Interviewer: The target is an Asp23/Gls24 family envelope stress response protein from Nocardiopsis, possibly just one domain of it. Its sequence is MTGLGHAVARDPGGRTDIPPRVVERVAVQALREVPEAGPARSRVVRAWMSGDNVRLRLRITVRYRRSVTGVADRVRSHVRERVEWATGGRVHHVDIEIAELVR

The binder is a nanobody of 116 residues, numbered sequentially rather than by an antibody scheme, and it starts as EVQLVESGGGQVETGGSLRLSCQASGSTSSIAFVAWFRQRPGKEREFVATIDSGDGEITYGSSVKGRFTISRDNAKSTVYLQMNSLKPEDTAVYYCYALARYSQSWGQGTQVTVSS

Predicted starting complex, target first:
């Protein structure tokens, strides 16, 4: 990972002490990048950090007449990838709550 | 893609000041936030400060709050870190980080050395 894929640029050797607030911003941005998904109206993301391990809870919307399971899976995968890249840590769990179906 | 170049590092005595710059190029309109991190020799990389590209919200690490100020100049696609009241424990390589819509980028780092 030569400064380029995940972790490495640049990962100058060690953990990143990134506050949960920054992790939450990364997660919200990643969520907005997933087609057919969107942030809920409130309490969109919560992050918990324990050493190198990250847990996330996201409250999302899913577009009307789309597969909720499929959209949720894409959100989980994309958010995990972006958060692990940004933090150098490991996302242990991404809990998805479907708050609303939207048109 | 976004490229980042840090500058402004150097050697300074305790109590002194330095201003670091992080100039972004490429797809800079897609940047969601910019952050500064630092790594002391043999230590873990630690968070210093961040500024949101949208609403400008700023967060500081506890060890630098009150001494460092992050700011931005959108016309120059540059984020600054003004470091005042420097201490020997601020000696580190300082890295700029940007999260963009489809990528993330780190700069190469700039050395800051604070002598007694």

What is the site like?

Designer: It takes in two helical stretches of the target, Arg21 to Glu33 and Arg82 to Ala86, along with loop residues near the N-terminus. All the structures and changes in binding here are computed, and none is measured. The best design at any point is the template for the next step.

Interviewer: Would F33L+Q104S be considered an affinity-maturing change?

Designer: No, predicted affinity stays flat. Leucine replaces an aromatic ring in CDR1, and serine shortens a polar side chain in CDR3. Neither the starting design nor this variant settles into a reliable position on the target, so there are no contacts to compare.

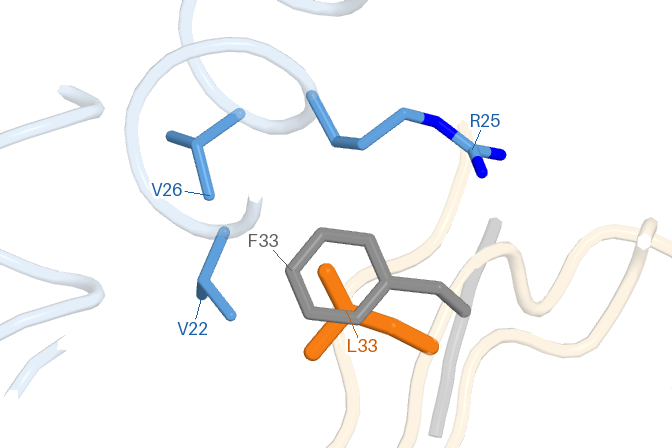
F33L near target Val22, Arg25 and Val26, with the old side chain gray, the new one orange and the target's residues blue. Dashes in these pictures mark polar contacts in a single prediction; the text goes by what most predictions agree on, which may be fewer bonds.

Interviewer: Does F33Y enhance binding to the target?

Designer: No, it reduces predicted binding. The mutation adds a hydroxyl to the CDR1 ring, making its tip polar. With the docking uncertain before and after, contacts cannot explain the loss. Phe33 stays.

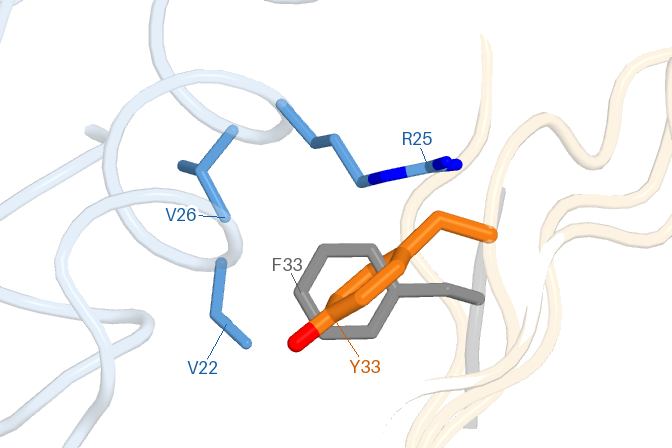
F33Y with target Val22, Arg25 and Val26.

Interviewer: Should A100G+R101K go into the affinity-maturation round?

Designer: It is optional, as predicted binding seems unaffected. Glycine allows the CDR3 backbone more freedom, and lysine keeps the positive charge. The binder still has no dependable placement, and we leave both out.

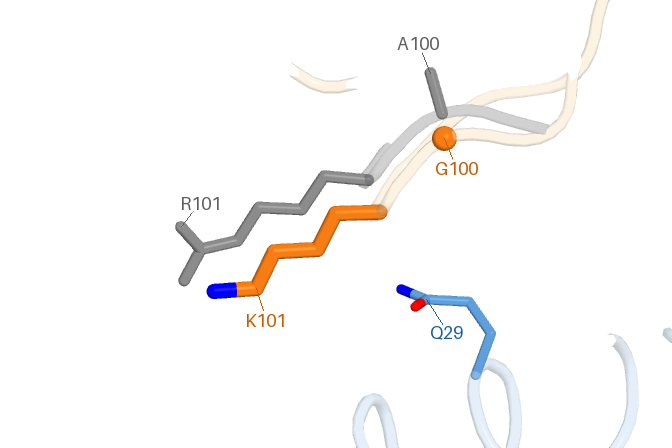
A100G+R101K near target Gln29, with the old binder laid onto the new pose.

Interviewer: Would Y102R mature affinity?

Designer: No, modelled affinity is about the same. Trading this CDR3 aromatic for a long, positively charged side chain leaves the binding mode unresolved, so Tyr102 remains.

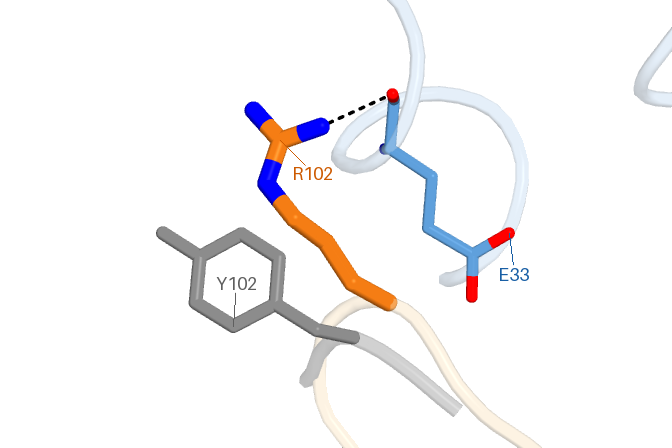
Y102R near target Glu33, with the old binder laid onto the new pose.

Interviewer: Does the L99I variant improve binding?

Designer: No, predicted binding is essentially unaltered. Isoleucine has the size and greasiness of leucine but branches closer to the backbone. That reshaping in CDR3 yields no trustworthy complex, and the template stands.

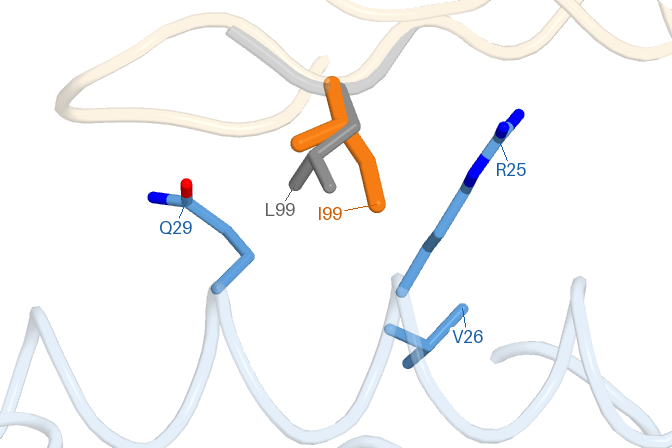
L99I beside target Arg25, Val26 and Gln29, with the old binder laid onto the new pose.

Interviewer: Does D52E belong in the maturation round?

Designer: It is optional, with no clear effect on computed binding. Glutamate holds the same negative charge a little farther out from CDR2. Neither version docks convincingly, and we keep Asp52.

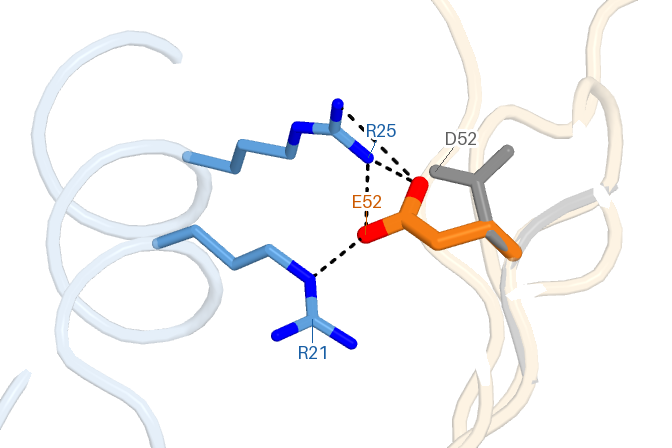
D52E near target Arg21 and Arg25, with the old binder laid onto the new pose.

Interviewer: Would R101N count as affinity-maturing?

Designer: No, expected affinity holds level. A short, neutral amide replaces the CDR3 arginine, but the binder's orientation remains in doubt, so no contact can be assigned to either. The mutation is set aside.

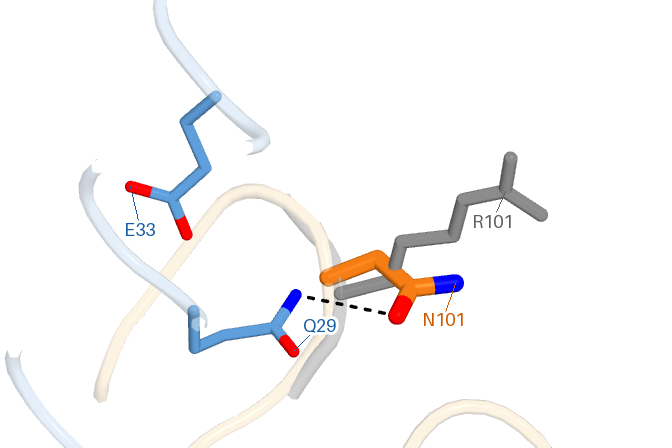
R101N near target Gln29 and Glu33, with the old binder laid onto the new pose.

Interviewer: Does Y102E strengthen binding?

Designer: No, the prediction hardly moves. This CDR3 position has now carried each charge, and neither gives the binder a definite place on the target. The starting design is still the template.

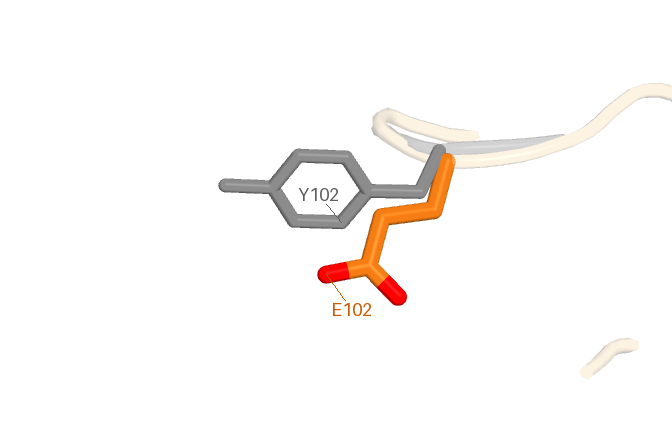
Y102E with the old binder laid onto the new pose and no target residue close enough to draw.

Interviewer: Should T59E+Q104M go forward?

Designer: It is optional, since modelled binding seems unchanged. The pair adds an acid to CDR2 and a flexible, nonpolar side chain to CDR3. There is still no credible interface to interpret, and neither is kept.

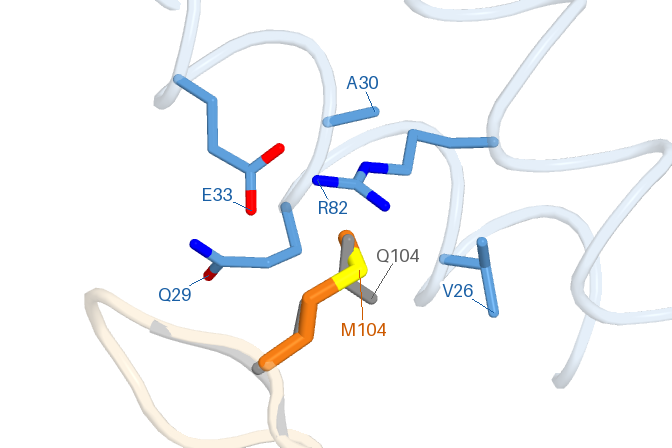
Q104M near target Val26, Gln29, Ala30, Glu33 and Arg82, with the old binder laid onto the new pose.

Interviewer: Would L99Y be an affinity-maturing change?

Designer: Yes, it is predicted to mature affinity. With Leu99 in CDR3, the binder has no settled position. With Tyr99 it docks, and the ring lies against target Val26, Gln29, Trp85 and Ala86, touching both helical stretches. A broad aromatic side chain probably fills this largely nonpolar patch in a way that leucine and isoleucine cannot. This variant becomes the template.

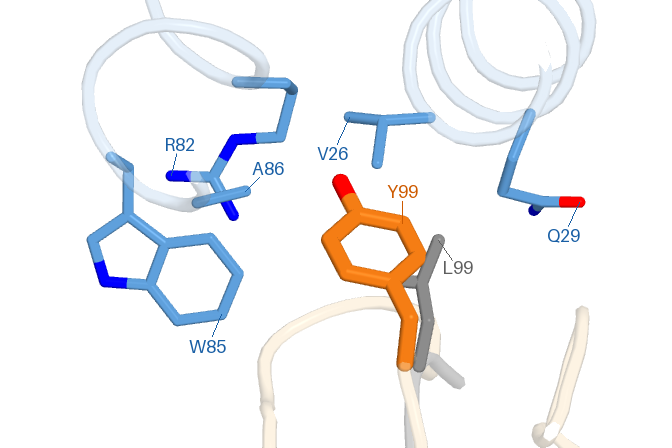
L99Y among target Val26, Gln29, Arg82, Trp85 and Ala86.

Interviewer: Does the D52Y+S103R variant enhance binding?

Designer: No, predicted binding falls. In the template, Asp52 of CDR2 forms a salt bridge with target Arg25, while Ser103 of CDR3 just grazes target Trp85. The variant loses its defined pose. Tyrosine cannot make that salt bridge, and another arginine may be unwelcome on an arginine-rich surface, but either mutation could be responsible. Both are dropped.

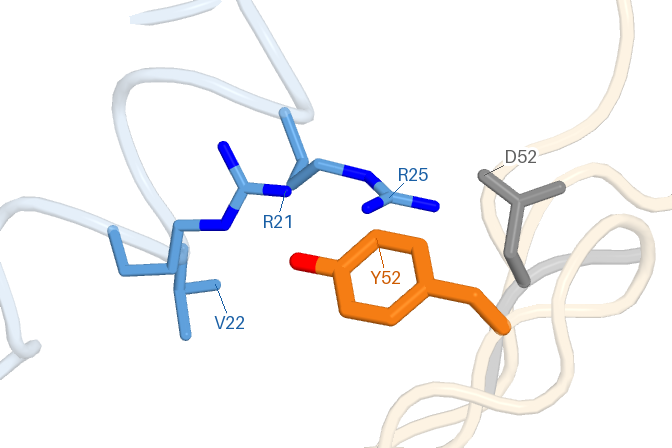
D52Y with target Arg21, Val22 and Arg25.

Interviewer: Should Y97A+S103Y enter the maturation round?

Designer: No, it seems to undermine binding in the prediction. Both sit in CDR3. Tyr97 brushes target Ala86, whereas alanine makes no lasting contact, and Tyr103, for all its size, only skims target Arg82 and Trp85.

The binder also shifts. Its Ala100 backbone gains a hydrogen bond to target Arg82, its Tyr102 meets Glu33, and its Gln104 meets Ala86. However, its Tyr99 comes away from target Gln29 and Trp85, and its framework Arg45 stops leaning on Thr16. Those losses seem to outweigh the gains, so the template stays.

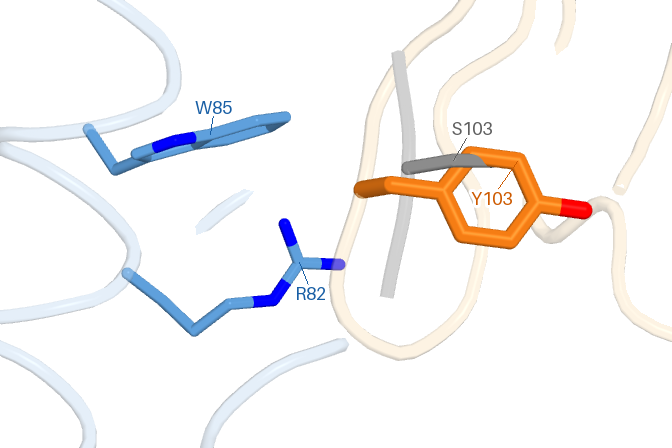
S103Y with target Arg82 and Trp85.

Interviewer: Would Y97V+Y99V mature affinity?

Designer: No, it erodes predicted affinity severely. Two CDR3 rings give way to small, branched side chains, and the binder no longer docks reliably. Tyr97 has only a glancing contact with target Ala86, while Tyr99 covers Val26, Gln29, Trp85 and Ala86. Losing Tyr99 is thus the likelier cause, though the pair does not isolate it. Both tyrosines stay.

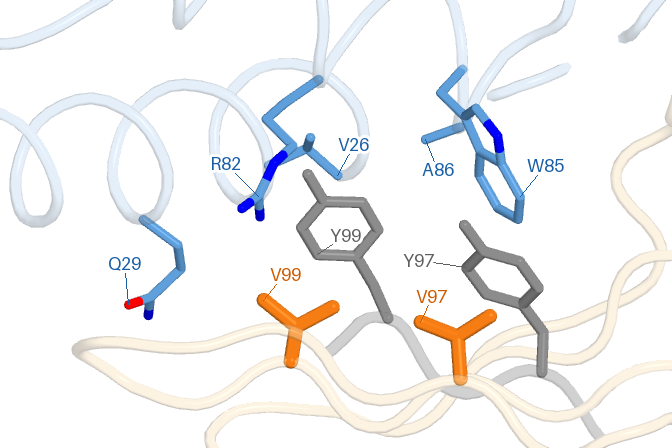
Y97V+Y99V with target Val26, Gln29, Arg82, Trp85 and Ala86.

Interviewer: Does G54F enhance binding to the target?

Designer: Yes, it enhances predicted binding greatly. Gly54 in CDR2 has no persistent contact, but phenylalanine rests against target Arg32, and an aromatic face suits arginine's flat, charged end. The pose shifts too: binder Asp52 gains a salt bridge to Arg32, and binder Asp55 pairs with both Arg25 and Arg32. Framework Phe37 loses its contact with target Ile18. The benefit probably comes from the ring and the new charge pairs together. This is the new template.

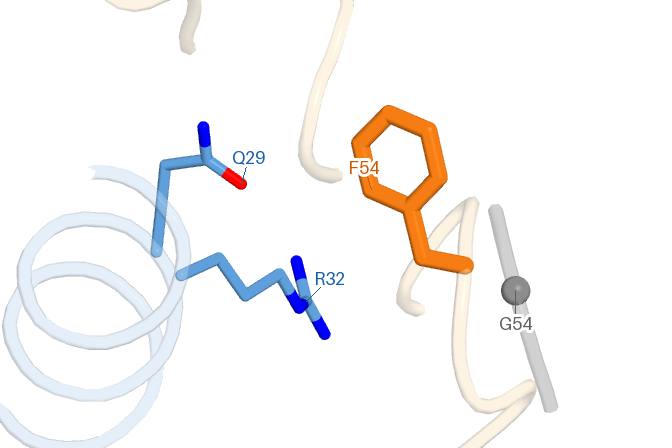
G54F with target Gln29 and Arg32.

Interviewer: Should T50V+F54L go into the round?

Designer: No, it appears to weaken modelled binding. In CDR2, Thr50 lightly touches target Arg25, and valine loses that contact. Leu54 still lies against target Arg32. The binder even gains a salt bridge from Glu57 to target Arg25 and a contact from Gln104 to target Thr2, so the contacts alone do not explain the decline. Leucine may partner arginine less well than a ring does, or the threonine hydroxyl may matter. We keep Thr50 and Phe54.

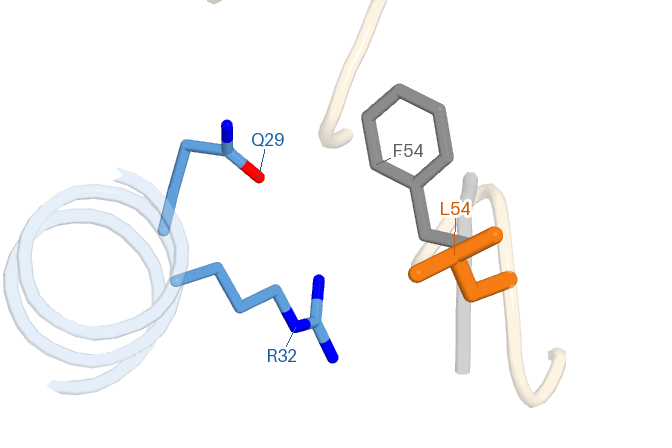
F54L with target Gln29 and Arg32.

Interviewer: Would F33W+Y99R be considered affinity-maturing?

Designer: No, predicted affinity drops sharply. In the template, Phe33 of CDR1 nestles against target Val22, Arg25 and Val26, and Tyr99 of CDR3 occupies the adjoining patch at Val26, Gln29, Trp85 and Ala86. The variant has no reliable pose. Tryptophan may be too bulky, and arginine would bring charge to a largely nonpolar surface, but their effects cannot be separated. Neither is carried forward.

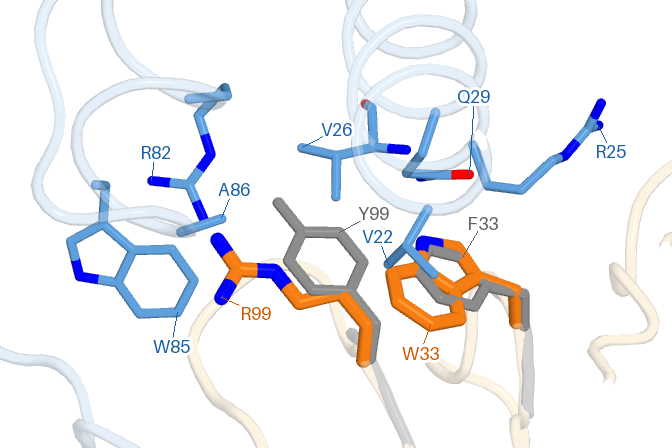
F33W+Y99R laid onto the earlier design's pose, with target Val22, Arg25, Val26, Gln29, Arg82, Trp85 and Ala86.

Interviewer: Does the Y97F+A100T variant improve binding?

Designer: Yes, it improves predicted binding. In this template, Tyr97 of CDR3 has no consistent target contact, while Phe97 sits against target Leu4. Removing the hydroxyl plausibly suits that greasy neighbor. Nearby, Thr100 only brushes target Arg82 and Trp85, as alanine does. The visible gain is at position 97, but the mutations come together, so neither can take sole credit. Both are kept.

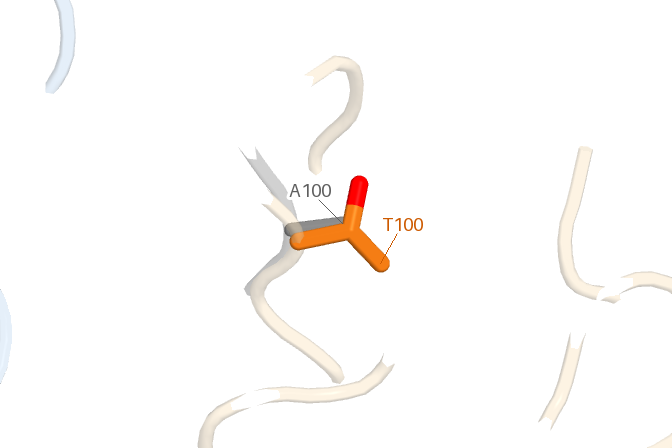
A100T, with no target residue close enough to draw.

Interviewer: Which design is best overall?

Designer: The one carrying G54F+Y97F+L99Y+A100T. It is predicted to bind far better than the start, with a confidently modelled interface. Its sequence is EVQLVESGGGQVETGGSLRLSCQASGSTSSIAFVAWFRQRPGKEREFVATIDSFDGEITYGSSVKGRFTISRDNAKSTVYLQMNSLKPEDTAVYYCFAYTRYSQSWGQGTQVTVSS

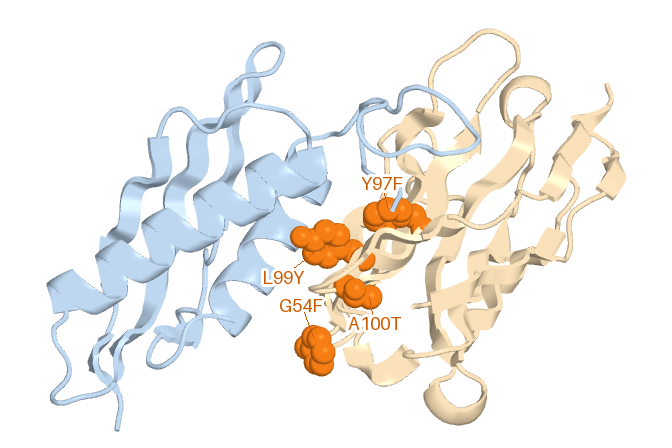
The whole final complex, with the target pale blue, the binder pale orange and the side chains that differ from the start as orange spheres.

Interviewer: What does this target want from a binder?

Designer: The predictions favor aromatic rings on its nonpolar patches and acids beside its arginines. The two gains traceable to single mutations are both rings: binder Tyr99 over target Val26, Gln29, Trp85 and Ala86, and binder Phe54 against target Arg32. Binder Phe33 covers target Val22, Arg25 and Val26, and binder Phe97 reaches Leu4. In CDR2, Asp52 pairs with target Arg25 and Arg32, and Asp55 with Arg25.

The framework contributes as well, although no step varies it. Its Arg45 forms a salt bridge with target Asp11 and hydrogen bonds along Arg15 to Asp17. Its Phe37 meets target Thr16, and its Phe47 lies against Pro19, Arg21 and Val22.

As for what to avoid, the predictions disfavor tyrosine at binder position 33. With less certainty, because these mutations come in pairs, they also argue against tryptophan at 33, valine or arginine at 99, small side chains at 97, bulky ones at 103, and giving up the acid at 52 or the ring at 54.